# Fitting a Minibinder to Adenylate Kinase

The target was adenylate kinase from Bacteroidota, or possibly one domain of it. The binding site combined nonpolar side chains from helices and strands with charged residues and exposed backbone groups.

Target sequence: MKNDIIFIGGIHGVGKGTLCERIESELGIVHLSASEVLKWKDFNVDSSDKRVADIDATQDRLLKNLKGVVTSGKTYLLDGHFCLLNKESKIEKVPEEVFIGINPKKIIVVSETPEIIAKRLSQRDGKRYETSLLEKMQNTEIEHAQYISSLLGLEMFEIQSDSYSTLKEVINN

Starting minibinder, with 64 residues and three helices: MTEVQLDGLLLMAFVEIIAIGDPEKRERELRELLKYLEKEPEEFRNKMYKKFAEYAEEAERRNQ

The two are predicted to dock like this:
């Protein structure tokens, strides 16, 4: 049995998280990220809120799905990046071995104007971001996503952050 | 392709963790990734350690 992974990229601040949450709630496609999987396993959240009991069941489901992704007939929306800033603030491309290993059926990149990205990140973090760096990062993200898509024999879909209906159409097709 | 897709997800996690600027957060996240691997068969663990080491060495060379 084969699982389908849809990989959705875009640099930090592009607005990808909101789109992914909406896809999950409206289409029922499980949204995954590597950082969320690690955090969910480590979550022994002590909460008197009764809704937290569902977190334990969700954590078990994610761990099972992560280990057995290709053993069920489900589609997963994997939230990630094609490039990132390393600890020396240099742009690094995520190695192609990652994407060969993930073996997605579809690649989507969310983009936005660098000025809007900078504004979102500044509001979130309370510090200034250079639009020239963000533009370079996003150009690298798109370029590498195209390279990976060609390597895997896939069409790449570039979606603007405000184009949810287009994103939904791409995911369903 | 279950093991192949898990390989890619774990390598992606490692790549993101190494990029974390805060050293305390980076070490904590790395410990959690290694805890995932403790329950895996030795052959799979060693394969992943090799992939992590190869990436880390390549990243170090690019930053020199």
């Amino acid at each position: 049995m084969k699982n389908d992974i849809i990989f959705i990229g875009g640099i930090h601040g592009v607005g990808k998280g909101t789109l992914c949450e909406r896809i999950e709630s409206e289409l029922g496609i499980v949204h995954l990220s590597a950082s969320e999987v690690l955090k969910w396993k480590d979550f022994n959240v002590d909460s008197s809120d009764k809704r937290v009991a569902d977190i334990d069941a969700t954590q078990d489901r994610l761990l099972k799905n992560l280990k057995g992704v290709v053993t069920s007939g489900k589609t997963y929306l994997l939230d990630g990046h094609f490039c990132l800033l390393n600890k020396e603030s240099k742009i690094e491309k995520v190695p192609e071995e990652v994407f060969i290993g993930i073996n997605p059926k579809k690649i989507i990149v969310v983009s936005e104007t660098p000025e809007i990205i900078a504004k979102r990140l500044s509001q979130r973090d309370g510090k200034r971001y250079e639009t020239s760096l963000l533009e370079k990062m996003q150009n690298t993200e798109i370029e590498h996503a195209q390279y990976i898509s060609s390597l895997l024999g896939l069409e790449m879909f570039e979606i603007q952050s405000d184009s949810y209906s287009t994103l939904k159409e791409v995911i369903n097709n | 392709m279950t093991e192949v897709q898990l390989d890619g997800l774990l390598l992606m996690a490692f790549v993101e963790i190494i990029a974390i600027g805060d050293p305390e957060k980076r070490e904590r996240e790395l410990r959690e990734l290694l805890k995932y691997l403790e329950k895996e068969p030795e052959e799979f663990r060693n394969k992943m350690y090799k992939k992590f080491a190869e990436y880390a060495e390549e990243a170090e060379r690019r930053n020199q």

All structures and judgments of binding below were computed, not measured. Each round altered the best design so far, and mutations were carried forward only if they improved on it.

## Helix 1 and the neighboring face of helix 2

In round 1, the I18P variant was built from the starting design and was predicted to be the weaker binder. I18, in helix 1, had only grazed target K87, and the variant had no reliable binding pose. Proline lacks a backbone NH and probably disturbed the helix.

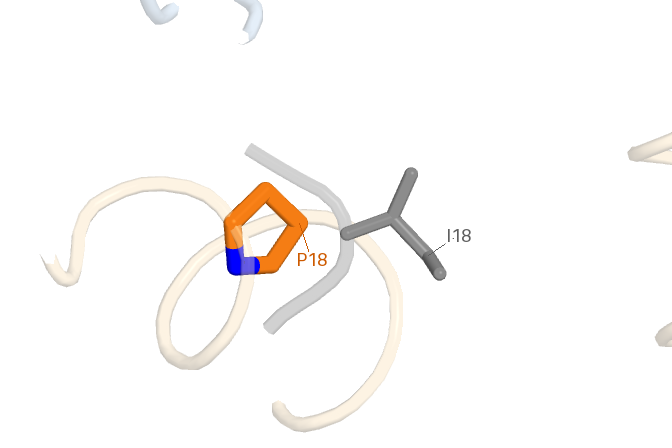
I18P laid onto the earlier pose, with the old side chain gray and the new one orange; target residues, blue in close-ups, are too distant to appear here. These views use one predicted model apiece and draw its polar contacts as dashes; a bond that most other predictions lack is treated as absent in the text.

As a result of Q5E in round 2, predicted affinity fell. Q5, in helix 1, had rested on target V70 and hydrogen-bonded to the backbones of G101 and I102. The variant could not be placed with confidence, perhaps because glutamate adds a charge and cannot donate a side-chain hydrogen bond.

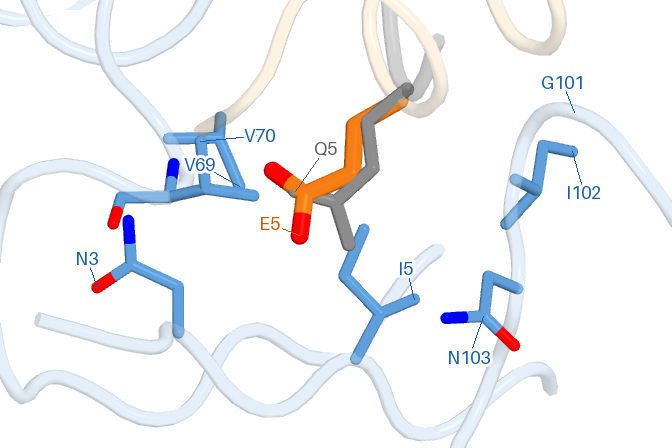
Q5E laid onto the earlier pose, near target V70, G101 and I102.

When Y36R was applied in round 3, binding was expected to remain about the same, and the mutation was not kept. Y36, in helix 2, had lain against target L63, whereas arginine only brushed target L38. New packing elsewhere on target A34 and L38 may have offset losses at V70 and L66.

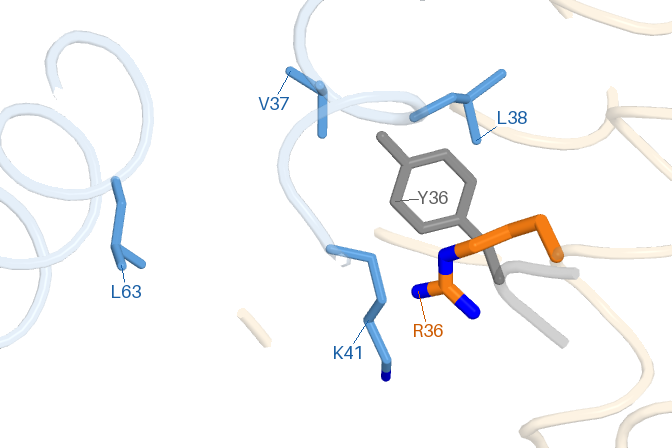
Y36R with target V37, L38, K41 and L63.

The V4Q variant of round 4 was modelled as the stronger binder and became the best design so far. Glutamine kept valine's contact between helix 1 and target G101 and added a hydrogen bond to the backbone of target I100. Its longer, polar side chain apparently suited this exposed backbone.

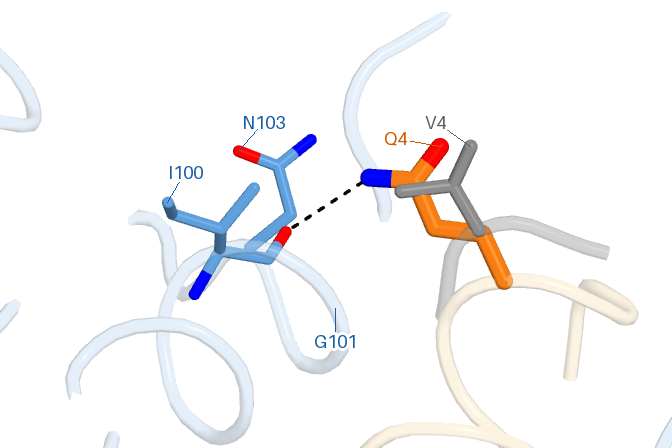
V4Q with target I100, G101 and N103.

## Helix 3 and the binding face of helix 1

With Y55F in round 5, much predicted affinity was lost. Y55, in helix 3, had packed against target P95 and hydrogen-bonded to target E92. Removing only its hydroxyl left no dependable pose, suggesting that the hydrogen bond mattered in this design.

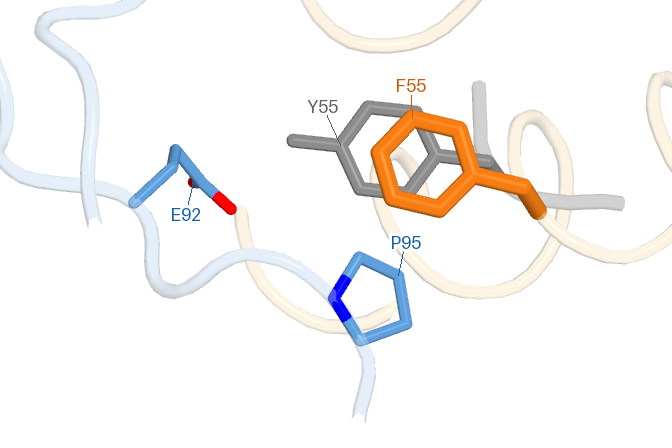
Y55F with target E92 and P95.

When R62L was introduced in round 6, binding was predicted to weaken. R62, in helix 3, had formed a salt bridge with target E92, while leucine scarcely reached target K90. New packing of binder L9 on target A34 apparently did not compensate for depriving the carboxylate of a partner.

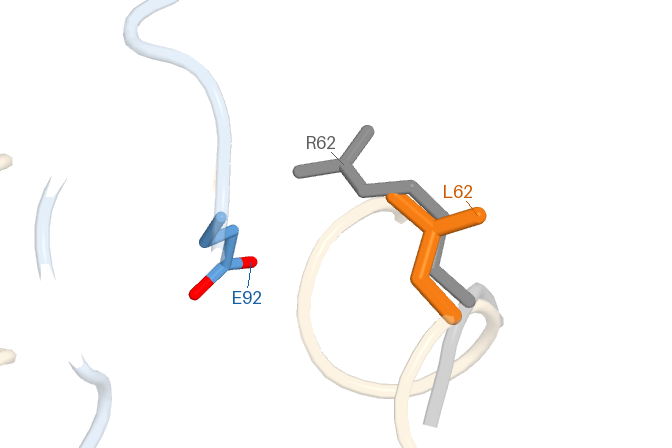
R62L with target E92.

Round 7 produced G8L, a far weaker binder by prediction. G8, in helix 1, had lightly touched target V98, G101 and I102, and the variant found no convincing pose. Having no side chain probably let the helix approach closely, leaving no room for leucine.

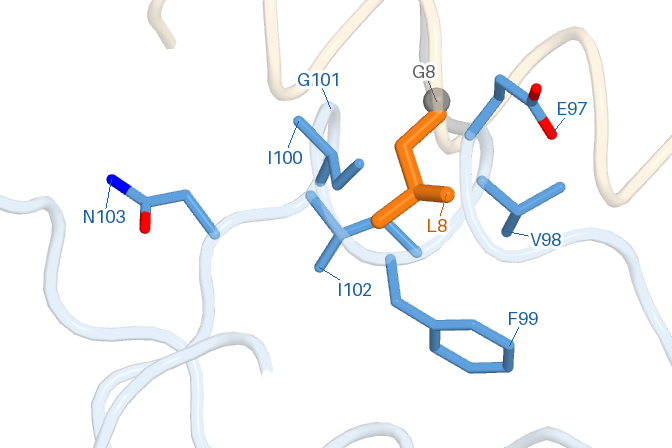
G8L laid onto the earlier pose, near target V98, G101 and I102.

As a result of Y55N in round 8, computed affinity dropped sharply. The contacts of Y55 with target E92 and P95 gave way to an uncertain placement. Asparagine can form hydrogen bonds, but it presumably lacked tyrosine's reach and packing surface.

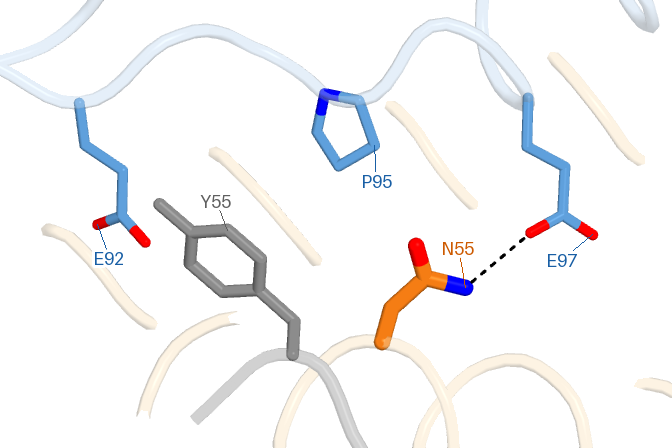
Y55N with target E92, P95 and E97.

When M12G was applied in round 9, binding was expected to weaken. M12 had extended from helix 1 onto target A34 and V98, and without it no reliable pose emerged. Glycine probably left this nonpolar patch uncovered and may also have loosened the helix.

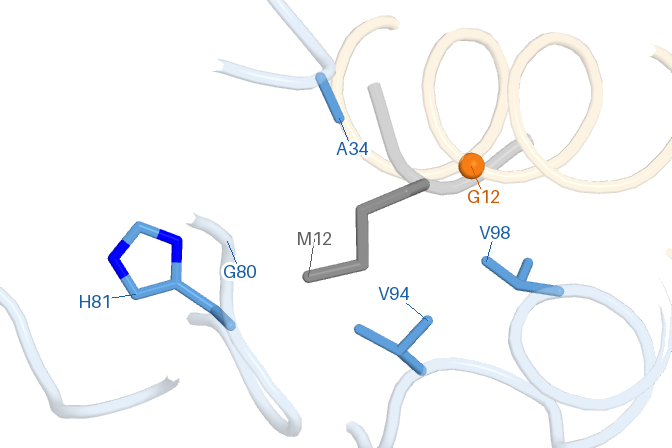
M12G with target A34, V94 and V98.

The Q4F variant of round 10 was predicted to bind more weakly than the best design so far. Binder Q4 had contacted target G101 and the I100 backbone, whereas the variant's placement was uncertain. Phenylalanine cannot replace the amide's hydrogen bond, which again suggested a polar preference here.

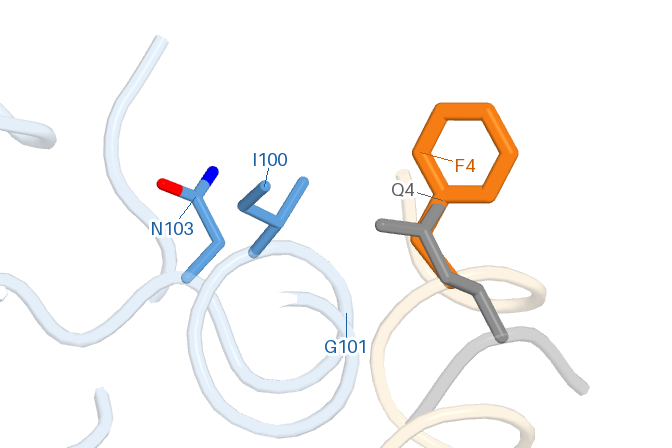
Q4F with target I100, G101 and N103.

With E16I+N63D in round 11, predicted affinity fell steeply. E16, in helix 1, had skimmed target H81 and L84, and N63, in helix 3, had hydrogen-bonded to target N86. No trustworthy pose remained. Aspartate may have been repelled by target E88 and E92, but neither mutation was tested alone.

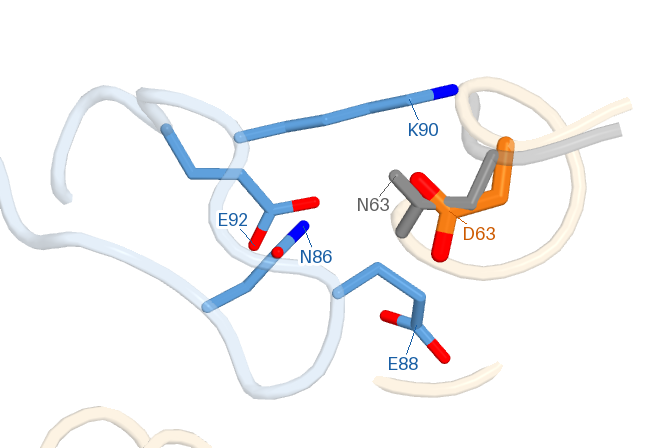
N63D laid onto the earlier pose, near target N86, E88, K90 and E92.

## The nonpolar center and its flanks

When Y36L was applied in round 12, binding was predicted to strengthen, and the mutation joined V4Q. In the model of the preceding best design, Y36 lay on target L38 and K41; leucine instead met target L63. Binder A13 gained packing on target L38, while binder A19 gained packing on target N86 and a backbone hydrogen bond with K87. A smaller nonpolar side chain may have let the binder settle in a way that tyrosine and arginine did not.

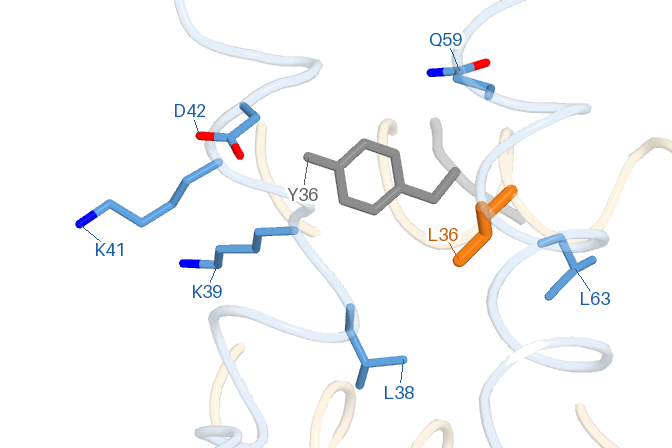
Y36L with target L38, K41 and L63.

The M12I variant, built from this design in round 13, was modelled as a much weaker binder. Methionine had contacted target F7 and V98, but isoleucine yielded no dependable pose. Since both are nonpolar, shape was the likely cause: isoleucine branches near the backbone and lacks methionine's flexible reach.

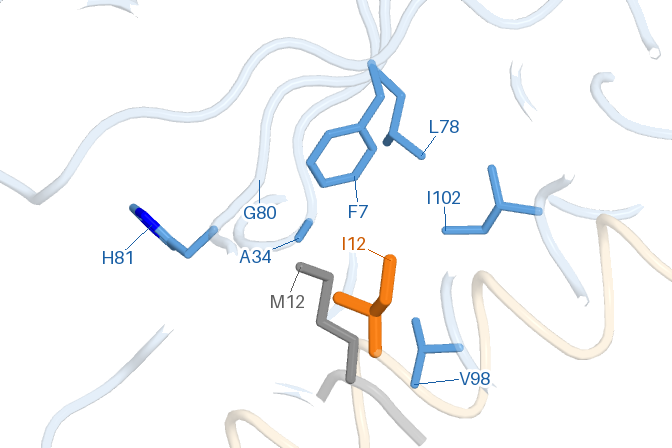
M12I with target F7, A34, L78 and V98.

As a result of A59V+R62H in round 14, predicted affinity rose greatly, and both helix 3 mutations were kept. A59 had hardly touched target E92, whereas valine packed against it. Histidine retained arginine's packing on E92, replaced the salt bridge with a hydrogen bond, and added a backbone hydrogen bond to target K90.

Elsewhere, binder T2 and Q5 gained packing on target K2, and binder M12 on target V94. Binder Q5 lost a hydrogen bond to target N3, and binder L6 left target L63 and K67. A closer fit around E92 was a plausible reason for the gain, but neither mutation could be credited separately.

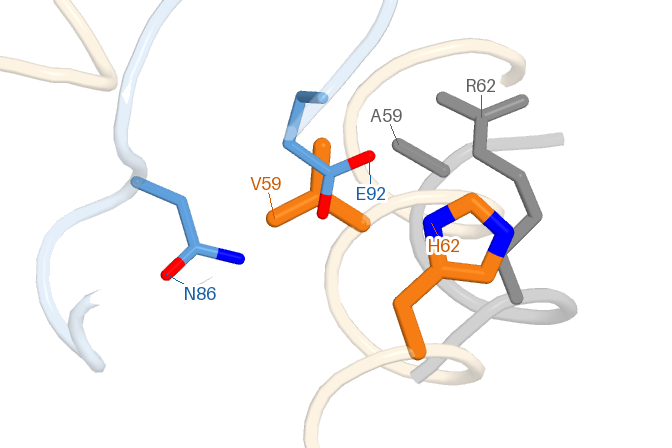
A59V+R62H with target N86 and E92.

When L10F was added in round 15, binding was expected to strengthen, and it was carried forward. Both side chains reached from helix 1 onto target L38, which the larger ring may have covered better. Binder M1 and Q5 also gained contacts with target N3, so the benefit was not necessarily local.

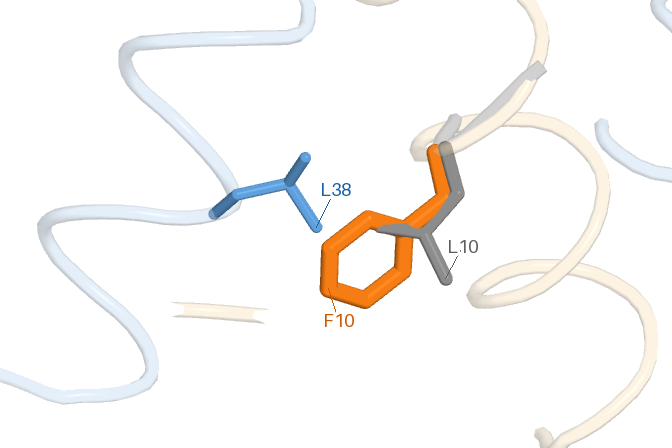
L10F with target L38.

## The charged rim and the helical surfaces

The E60D variant of round 16 was predicted to be neither stronger nor weaker, and E60 was retained. This helix 3 glutamate had formed a salt bridge with target K87, while the shorter aspartate made no lasting contact. The bridge apparently contributed little, as is common for ion pairs exposed to water.

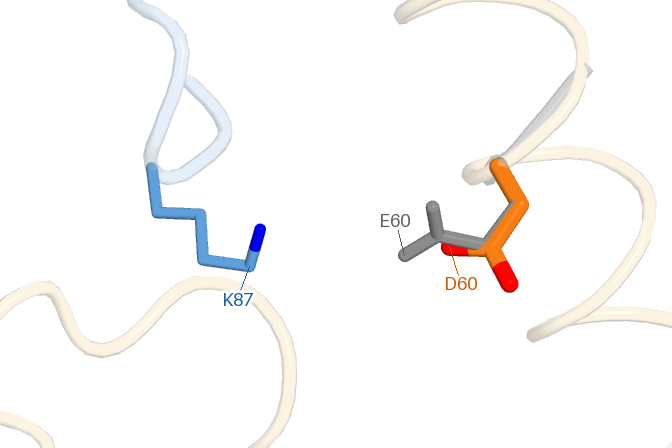
E60D with target K87.

With G8N in round 17, much computed affinity was lost. Glycine's light contact with target V98, G101 and I102 gave way to an unreliable pose. Polar asparagine and nonpolar leucine had both fared badly, pointing to a lack of space.

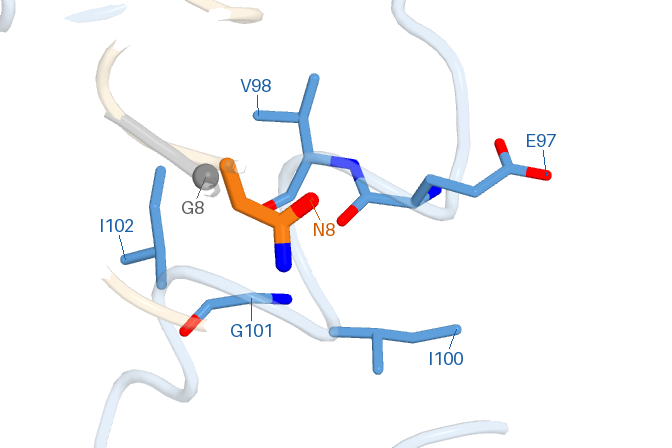
G8N laid onto the earlier pose, near target V98, G101 and I102.

When L33Q was applied in round 18, binding was predicted to weaken greatly. L33, in helix 2, had only brushed target L38, yet the variant could not be placed reliably. That contact did not explain the loss; glutamine may have disturbed the binder's own core.

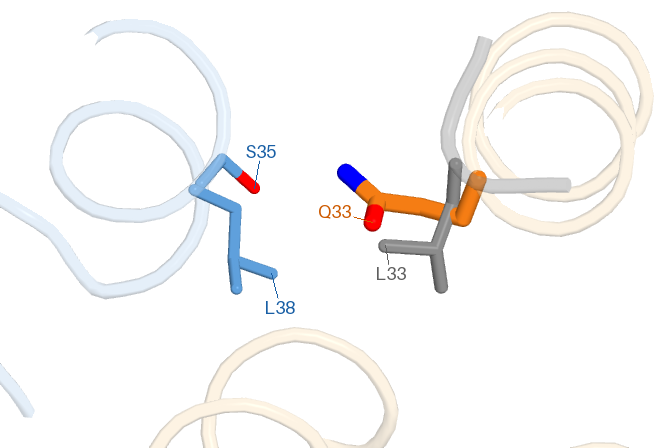
L33Q laid onto the earlier pose, near target S35 and L38.

The F10S variant of round 19 was modelled as a far weaker binder. F10 had rested on target L38, and serine left no convincing pose. The order of phenylalanine, then leucine, then serine suggested a need for nonpolar bulk.

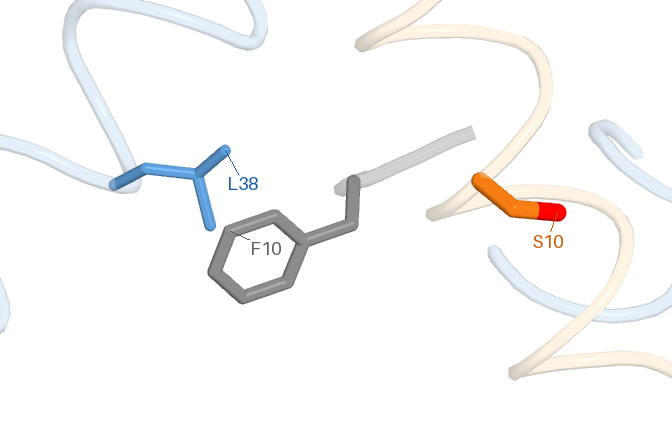
F10S laid onto the earlier pose, near target L38.

## The whole interface

The best design overall came from round 15 and carried V4Q+L10F+Y36L+A59V+R62H. It was predicted to bind far better than the start, and its interface was modelled with confidence.

Final sequence: MTEQQLDGLFLMAFVEIIAIGDPEKRERELRELLKLLEKEPEEFRNKMYKKFAEYAEEVERHNQ

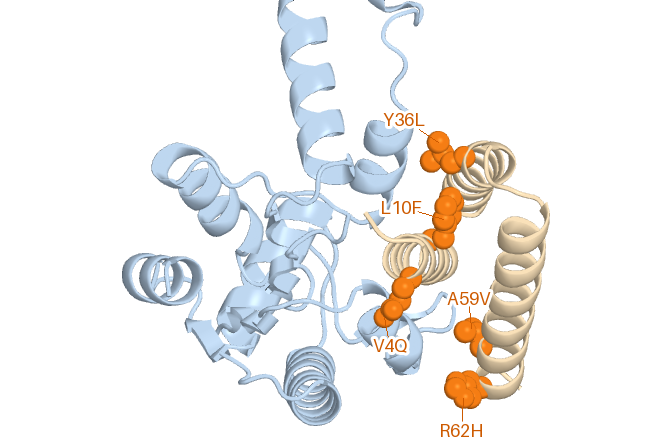
The final complex, with the target pale blue, the binder pale orange and side chains that differ from the start as orange spheres.

Along binder helix 1, the predictions favored glutamines at positions 4 and 5 to bond with the target backbone at I100 to I102, glycine at 8 for close approach, a large nonpolar residue at 10 against target L38, and methionine at 12 against target A34, V94 and V98. Binder L9, L11 and V15 extended this nonpolar face, although they were never varied. In helix 2, leucine was favored at 33 and 36.

In helix 3, the predictions favored tyrosine at 55 over target P95, although its hydrogen bond to E92 was absent from the final model, and valine at 59 paired with histidine at 62 against target E92. They argued against proline at binder position 18, added bulk at 8, glycine or early branching at 12, a negative charge at 5, polar replacements at 10 or 33, and purely nonpolar side chains at 4, 55 or 62.